Researcher: The target is the divalent-cation tolerance protein CutA from Blastopirellula.

Target sequence: MEAIIIYTTAASMEEAEHIADALVSGRLAACVQIMPGVRSVYNWRGKISQSEEVLCVIKTEAKRFKEIAQTVEQIHSYDVPELVAVPIVHGSINYLSWLNDQVGTES

Starting binder: GVDYDRLLRRLAAGELSDEEIAAILEHIKERDRRIQKARILALTIVNRMRADPEAYPEEVRALGERVVEEIIADKARRRGGRARRAQ

Predicted structure:
């Protein structure tokens, strides 16, 4: 098991909820935490932009990343959505066991 | 038309039969691939089947994979045109 956290940002709370529902219902993620009120500052096509976004923190396993990306691409309004992962290097045994149970048996 | 929000809720509650899933997938494949909520429902169904393939007939799973292939191919064609951003 390679547990990971995936970060993605949505343009709105509605979009973030759509992402979370699809990922959990599709057994791609054990949990999606939704955090509104994120101020993003970035360079897009040569211009510095700012926007208010909603952060999704997705708890899952590496084997699900490709399917998560496919699902997010169908929901996300952005041309290039932020979708990056970090490994969970430590977790409690009971939590990691629960996480593994939620995302199914095999890809 | 089809109430895809309701179907997603029924899917999450385990209330859709294999026959209903097959019918939904066929309908989306033939008629509603352009509707975002339909594509999301199809992907959610297929991802659930991928997570637990023993729970679903092989022919339903194969249908789902074909539908996902078409959804992905449709997306690639849209990316070949002018992209839109949330502004």
């Amino acid at each position: 098991m390679e547990a990971i956290i995936i970060y993605t940002t949505a343009a709105s709370m509605e979009e973030a909820e759509h992402i979370a529902d699809a990922l959990v219902s599709g057994r791609l993620a054990a949990c999606v935490q939704i955090m509104p009120g994120v101020r993003s500052v970035y360079n897009w096509r040569g211009k510095i932009s700012q926007s208010e976004e909603v952060l999704c923190v997705i708890k899952t396993e590496a084997k699900r990343f490709k399917e998560i990306a496919q699902t997010v691409e169908q929901i996300h309004s952005y041309d290039v959505p932020e979708l990056v992962a970090v490994p969970i290097v430590h977790g409690s045994i009971n939590y990691l066991s629960w996480l593994n149970d939620q995302v199914g048996t095999e890809s | 038309g089809v109430d895809y929000d309701r179907l997603l809720r029924r899917l999450a509650a385990g209330e859709l039969s294999d026959e209903e899933i097959a019918a939904i997938l066929e309908h989306i494949k033939e008629r509603d691939r352009r509707i975002q909520k339909a594509r999301i429902l199809a992907l959610t169904i297929v991802n659930r089947m991928r997570a637990d393939p023993e729970a679903y007939p092989e022919e339903v799973r194969a249908l789902g994979e074909r539908v996902v292939e078409e959804i992905i191919a449709d997306k690639a064609r849209r990316r070949g045109g002018r992209a839109r951003r949330a502004q």

Modeller: All structures and outcomes here are computed predictions, not laboratory measurements.

Researcher: The first trial makes R39S, N47H and D52S in the binder. In helix 3, Arg39 hydrogen-bonds to target Gln74, while Asn47 bonds to target Thr71 and rests against Gly26 and Leu28. Loop residue Asp52 grazes target Arg27. What happens?

Modeller: The variant is predicted to bind worse, so the starting design remains our reference, the best so far. No reliable pose emerges. Losing the hydrogen bonds may matter, but the substitutions cannot be judged separately.

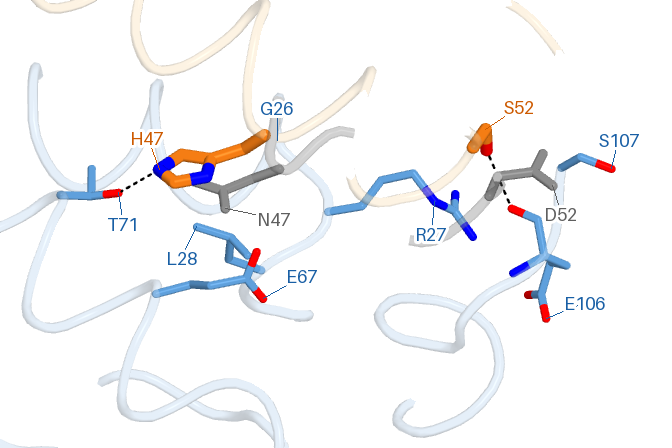
N47H and D52S, with old side chains gray, new ones orange, and target residues including Gly26, Arg27, Leu28 and Thr71 blue. Throughout, dashed lines are the polar contacts of just the one model drawn; the description keeps to bonds found in a majority of the models.

Researcher: What about A83S in helix 4, where the alanine brushes target Asp79?

Modeller: Predicted binding is about the same. Serine only skims target Trp44 and Asp79, so its hydroxyl seems to add little. Binder Asn47 also picks up contact with target Glu67.

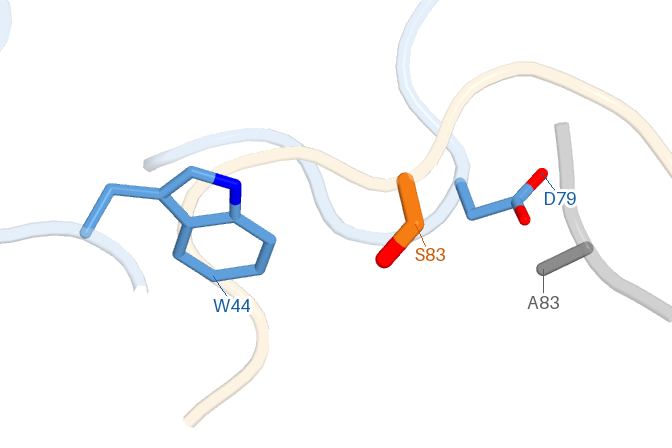
A83S near target Trp44 and Asp79, with the old binder overlaid on the new pose.

Researcher: Take R48P, I71K and R79N. Binder Arg48 lies against target Ser25 and Gly26, bonding to the Ser25 backbone. In helix 4, Ile71 contacts target Gln74, and Arg79 forms a salt bridge with target Asp79.

Modeller: This combination is predicted to bind worse and cannot be placed with confidence. Proline may distort helix 3, while the other substitutions remove a nonpolar contact and a charge pair.

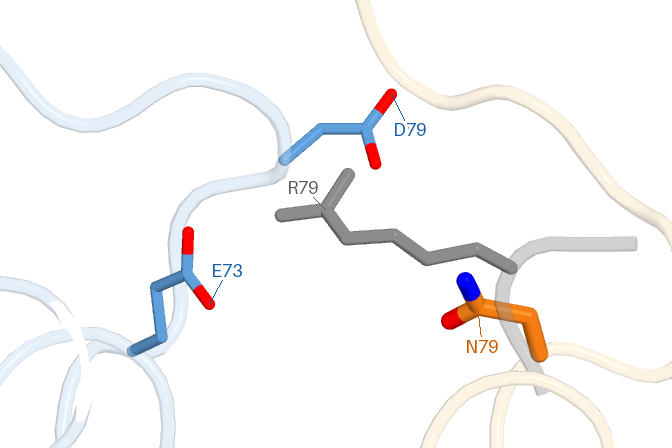
R79N near target Glu73 and Asp79, overlaid on the reference pose.

Researcher: And T44D, K75R and R84A? Thr44 in helix 3 sits against target Ser25. In helix 4, Lys75 grazes target Glu73 and Gln74, and Arg84 grazes target Tyr78 and Asp79.

Modeller: Worse binding is predicted, with no dependable pose. Aspartate may be costly to bury beside target Ser25, though its effect is not isolated.

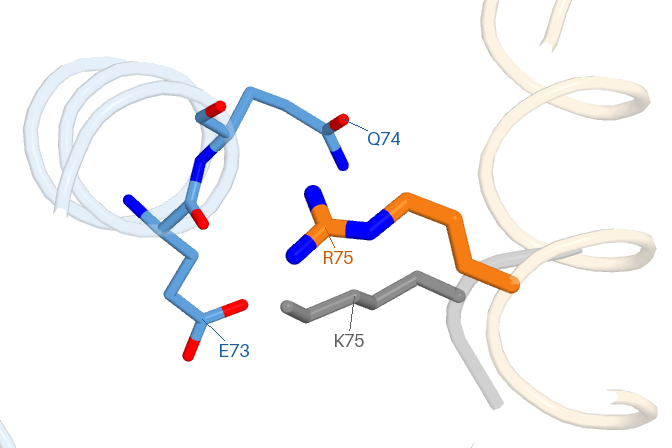
K75R near target Glu73 and Gln74, overlaid on the reference pose.

Researcher: How do R50Y, K75H and A86G fare? Binder Arg50, in helix 3, lightly touches target Glu67 and Gln70. Binder Lys75 skims target Glu73 and Gln74, and Ala86 in helix 4 has no stable partner.

Modeller: They are predicted to bind worse, leaving the placement uncertain. Such faint original contacts do not explain the loss.

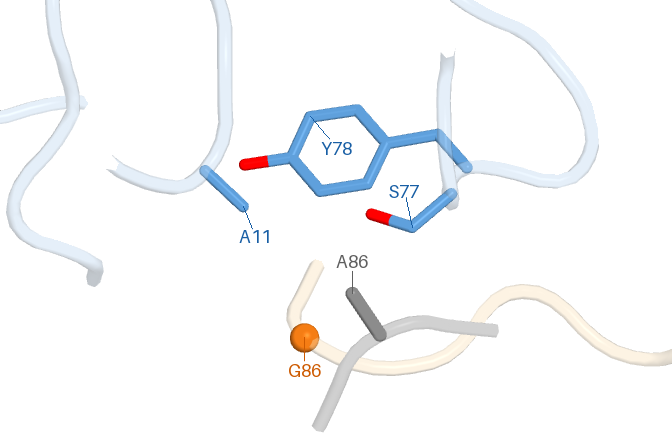
A86G with target Ala11, Ser77 and Tyr78, overlaid on the reference pose.

Researcher: I40R, L43F and R48A all fall in helix 3. Ile40 rests on target Ile75, Leu43 on target Gln74, and Arg48 engages target Ser25 and Gly26. What follows?

Modeller: The prediction is worse binding, without a convincing pose. A charge facing nonpolar target Ile75, or the loss of binder Arg48's hydrogen bond, could be responsible. Phenylalanine's own effect is unresolved here.

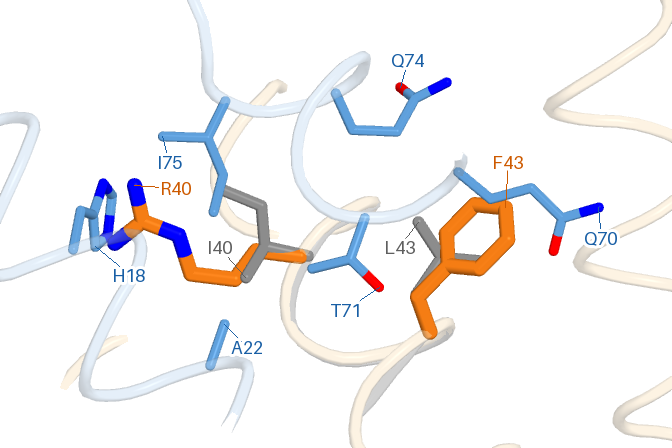
I40R and L43F near target His18, Ala22, Gln74 and Ile75, overlaid on the reference pose.

Researcher: What does E19A do? This helix 2 glutamate has no lasting target contact.

Modeller: It leaves predicted binding essentially unchanged. Alanine makes no lasting contact either, as expected away from the interface.

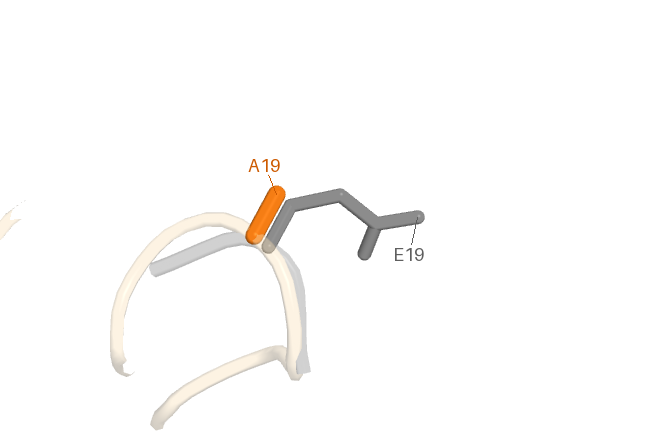
E19A, with no target residue near enough to draw.

Researcher: Consider Q36M, R85Q and A86I. Gln36 in helix 3 hydrogen-bonds to the backbone of target Gln74 and Ile75. In helix 4, Arg85 leans on target Trp44, while binder Ala86 is unengaged.

Modeller: The variant is predicted to bind about as well as the reference. Methionine grazes target His18 and Ile75, and binder Ile86 takes over the contact with target Trp44. Binder Arg39 loses its hydrogen bond, but gains elsewhere, including binder Lys75 bonding to the backbone of target His76, may compensate.

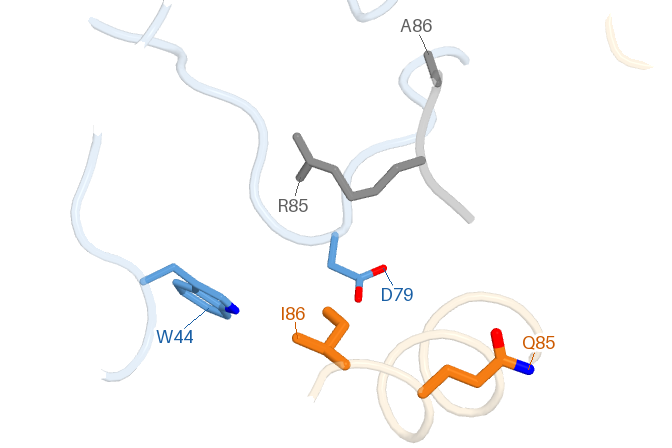
A86I and R85Q near target Trp44 and Asp79, with the old binder overlaid on the new pose.

Researcher: What about T44H, N47S and A86N? Binder Thr44 meets target Ser25, binder Asn47 meets target Gly26, Leu28 and Thr71, and binder Ala86 has no regular partner.

Modeller: That design is predicted to bind worse, and its pose is unresolved. Histidine might crowd target Ser25, or serine might fall short of target Thr71.

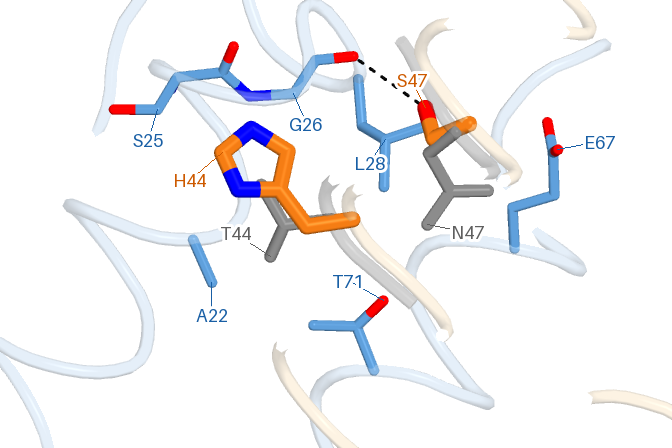
N47S and T44H with target Ala22, Ser25, Gly26, Leu28 and Thr71.

Researcher: And A62E, at a helix 4 position without persistent target contact?

Modeller: No real change in binding is predicted. Glutamate also finds no partner, and binder Arg85 leaves target Trp44 at no apparent cost.

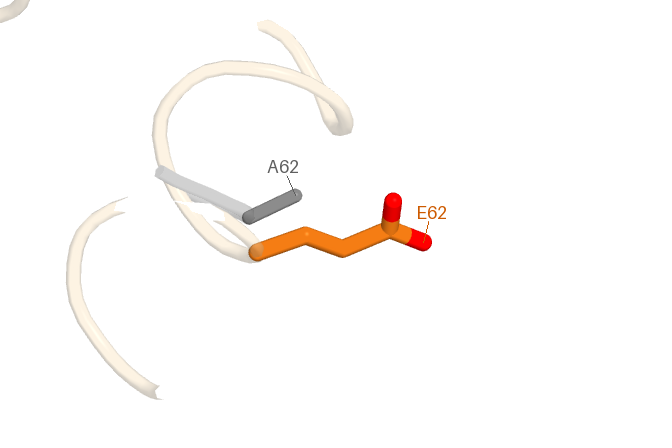
A62E, with no target residue within drawing distance.

Researcher: A83K replaces the alanine that brushes target Asp79. How does lysine do?

Modeller: It is predicted to bind similarly. Lysine merely grazes that aspartate, forming no salt bridge. Nearby, binder Arg85 trades target Trp44 for Tyr78, and binder Lys75 bonds to the backbone of target Glu73, apparently without net benefit.

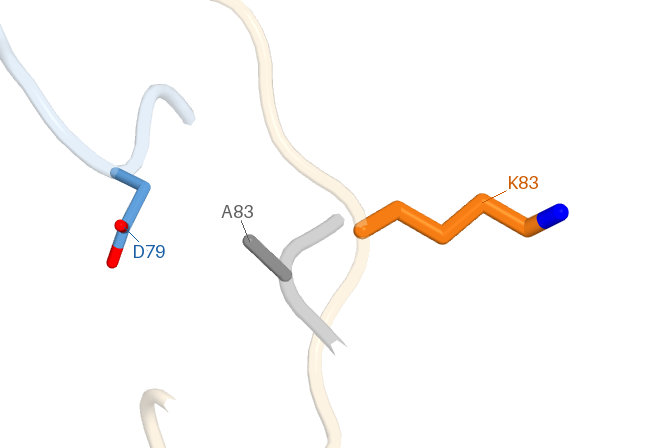
A83K beside target Asp79.

Researcher: Take N47A, K75N and A86F. Binder Asn47 hydrogen-bonds to target Thr71 and rests on Gly26 and Leu28, binder Lys75 brushes target Glu73 and Gln74, and binder Ala86 holds no lasting contact. How does that go?

Modeller: Binding is predicted to be worse, and no clear placement emerges. Alanine's side chain cannot bond to target Thr71, a plausible cause since the histidine and serine variants at binder position 47 also fare worse, though each comes with other substitutions.

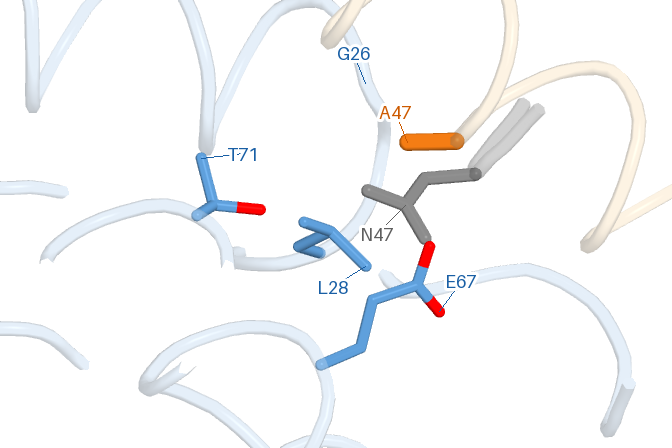
N47A with target Gly26, Leu28, Glu67 and Thr71.

Researcher: What about Q36Y, replacing the glutamine that bonds to the backbone of target Gln74 and Ile75?

Modeller: Predicted binding stays level, and the starting design is still the reference. Tyrosine hydrogen-bonds to target His18 and lies against it and Ile75, while binder Arg39 loses its bond to target Gln74. The gains and losses may cancel.

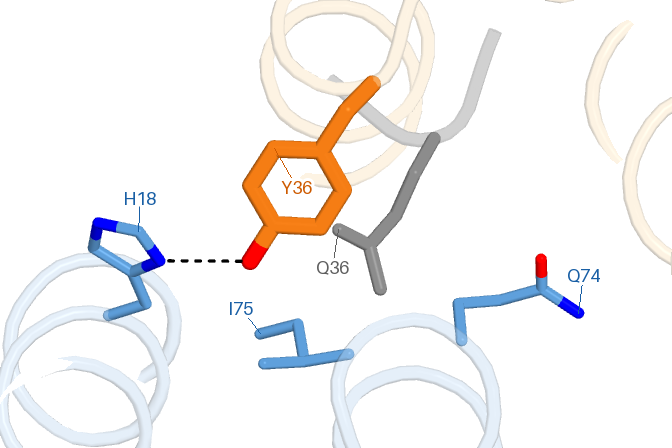
Q36Y with target His18, Gln74 and Ile75.

Researcher: L43A shortens the helix 3 leucine resting on target Gln74. What is the result?

Modeller: It is predicted to bind far better and becomes the reference. The pose shifts, with alanine against target Gln74 and Ile75. Binder Gln36 gains a hydrogen bond to target Glu15, and binder Lys37 a salt bridge to target Glu14, although binder Asp5 also approaches that like charge. Some contacts go, including binder Thr44 with target Ser25 and binder Asn47 with target Leu28. Leucine may have kept the helix from settling this way.

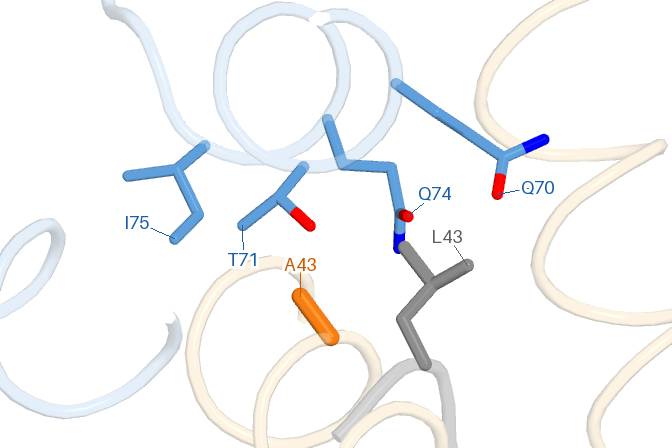
L43A with target Gln70, Thr71, Gln74 and Ile75.

Researcher: From there, consider R33P, A43F and A83S. Binder loop residue Arg33 has no stable target contact, binder Ala43 meets target Gln74 and Ile75, and binder Ala83 now rests on target Trp44 and Asp79.

Modeller: Better binding is predicted, and all three substitutions enter the reference. Phenylalanine lies against target Gln74 and Ile75, while neither proline nor serine holds a target contact. Binder Arg48 gains a salt bridge to target Asp21, and binder Gln36 reaches target Ser77, though binder Arg50 and Val68 lose contacts with target Gln70. The flat ring may fit well, or proline may stiffen the loop, but neither effect is isolated.

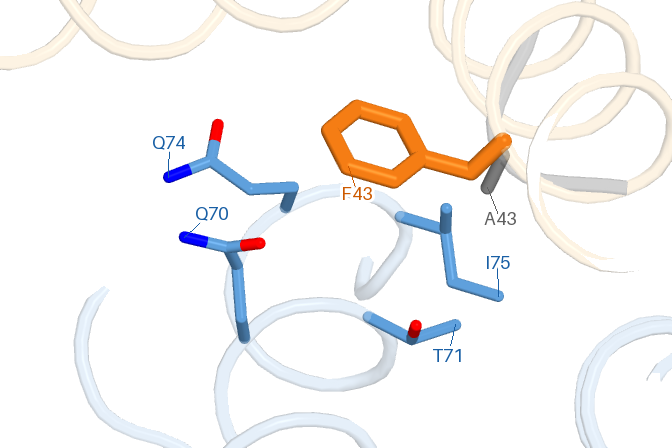
A43F with target Gln70, Thr71, Gln74 and Ile75.

Researcher: What does I72Y do? This helix 4 isoleucine sits against target Gln70 and Gln74.

Modeller: The variant is predicted to bind worse. Tyrosine keeps only the Gln74 contact, suggesting that isoleucine fits this spot more closely. New hydrogen bonds from binder Arg84 to target Tyr42, Ser51 and Tyr78 apparently do not compensate.

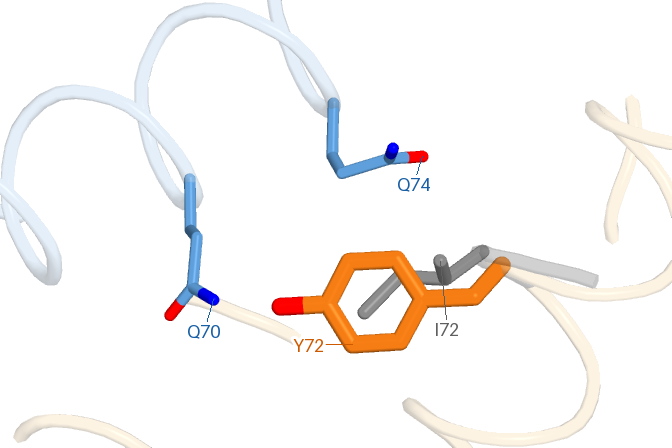
I72Y beside target Gln70 and Gln74.

Researcher: And R39L? In this reference, the arginine hydrogen-bonds to the backbone of target Gln74.

Modeller: Predicted binding is far worse, with no trustworthy pose. Leucine's side chain cannot donate that bond, which may anchor this arrangement. Earlier designs lost an Arg39 bond without penalty, so arginine's length or charge could also matter.

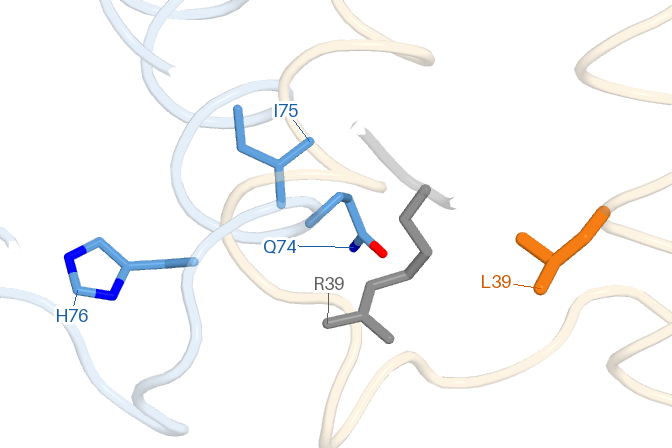
R39L near target Gln74, Ile75 and His76, overlaid on the reference pose.

Researcher: How about D5H, Q36I and N47V? Asp5 in helix 1 sits near target Glu14. Binder Gln36 bonds to target Glu15 and the Ile75 backbone and touches Ser77. Binder Asn47 bonds to target Thr71 and the Ala22 backbone.

Modeller: Together they are predicted to bind worse. Histidine grazes target Glu14, isoleucine skims target Ile75 and Ser77, and valine rests on target Ala22, Gly26 and Leu28. Binder Arg48 also loses its bonds to target Asp21 and Ser25. The lost polar contacts probably outweigh any relief of repulsion and a new salt bridge from binder Arg50 to target Glu67.

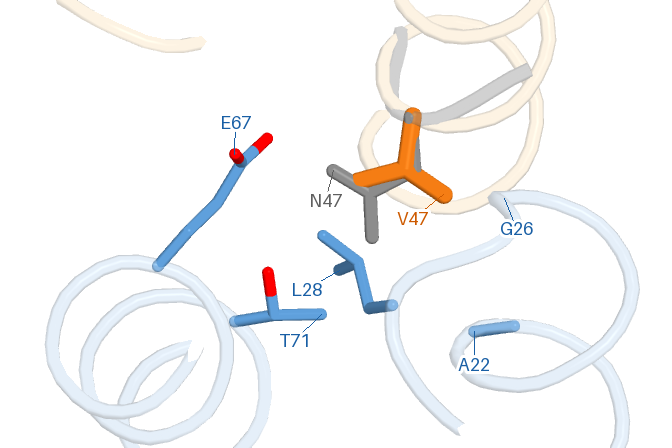
N47V with target Ala22, Gly26, Leu28, Glu67 and Thr71.

Researcher: What happens with F43L, where the ring lies against target Gln74 and Ile75?

Modeller: It is predicted to bind far worse and has no reliable placement. Since both smaller alanine and larger phenylalanine beat leucine in direct comparisons, its branched shape is a likelier problem than its size.

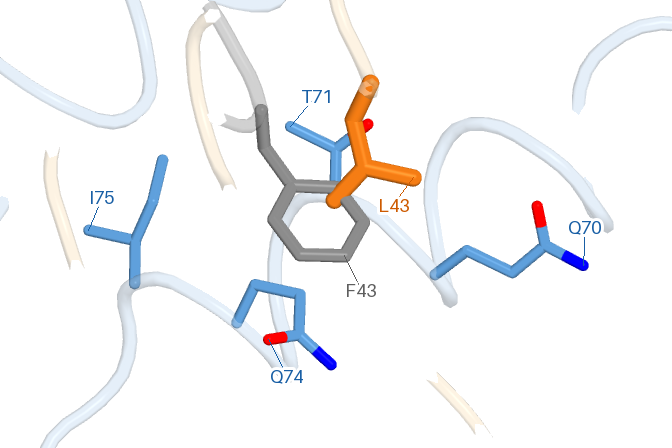
F43L with target Gln70, Thr71, Gln74 and Ile75.

Researcher: Which design is best overall?

Modeller: The one carrying R33P, L43F and A83S relative to the start, which is predicted to bind far better than the starting binder.

Final sequence: GVDYDRLLRRLAAGELSDEEIAAILEHIKERDPRIQKARILAFTIVNRMRADPEAYPEEVRALGERVVEEIIADKARRRGGRSRRAQ

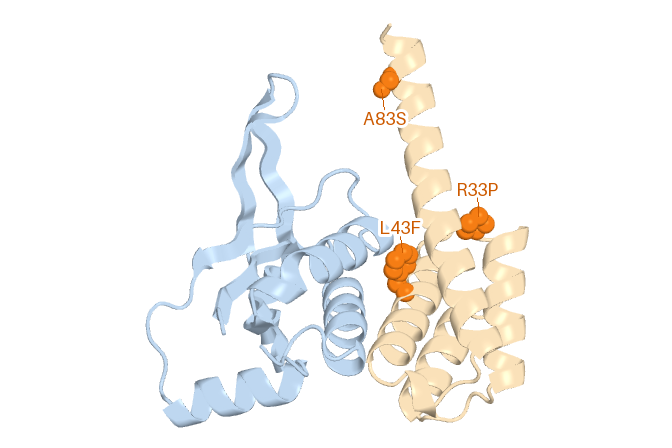
The final complex, with the target pale blue, the binder pale orange and side chains differing from the start as orange spheres.

Researcher: What does this target want from a binder?

Modeller: The predictions favor an interface carried by helix 3. Its nonpolar centre has binder Ile40 against target His18 and Ile75, and phenylalanine or alanine at position 43 against target Gln74 and Ile75. Binder Thr44 covers target Ala22, and Ile72 adds support from helix 4.

Around that centre they favor polar side chains: binder Arg39 and Asn47 for hydrogen bonds, and positive Lys37 and Arg48 facing target Glu14 and Asp21, though of these only Arg39 is tested alone. Binder Gln36 adds hydrogen bonds but tolerates tyrosine in the starting pose, and the single substitutions at binder positions 19, 62 and 83 change little. The predictions argue against leucine at 39 or 43, tyrosine at 72, and combinations that strip hydrogen bonding from 47 or 48.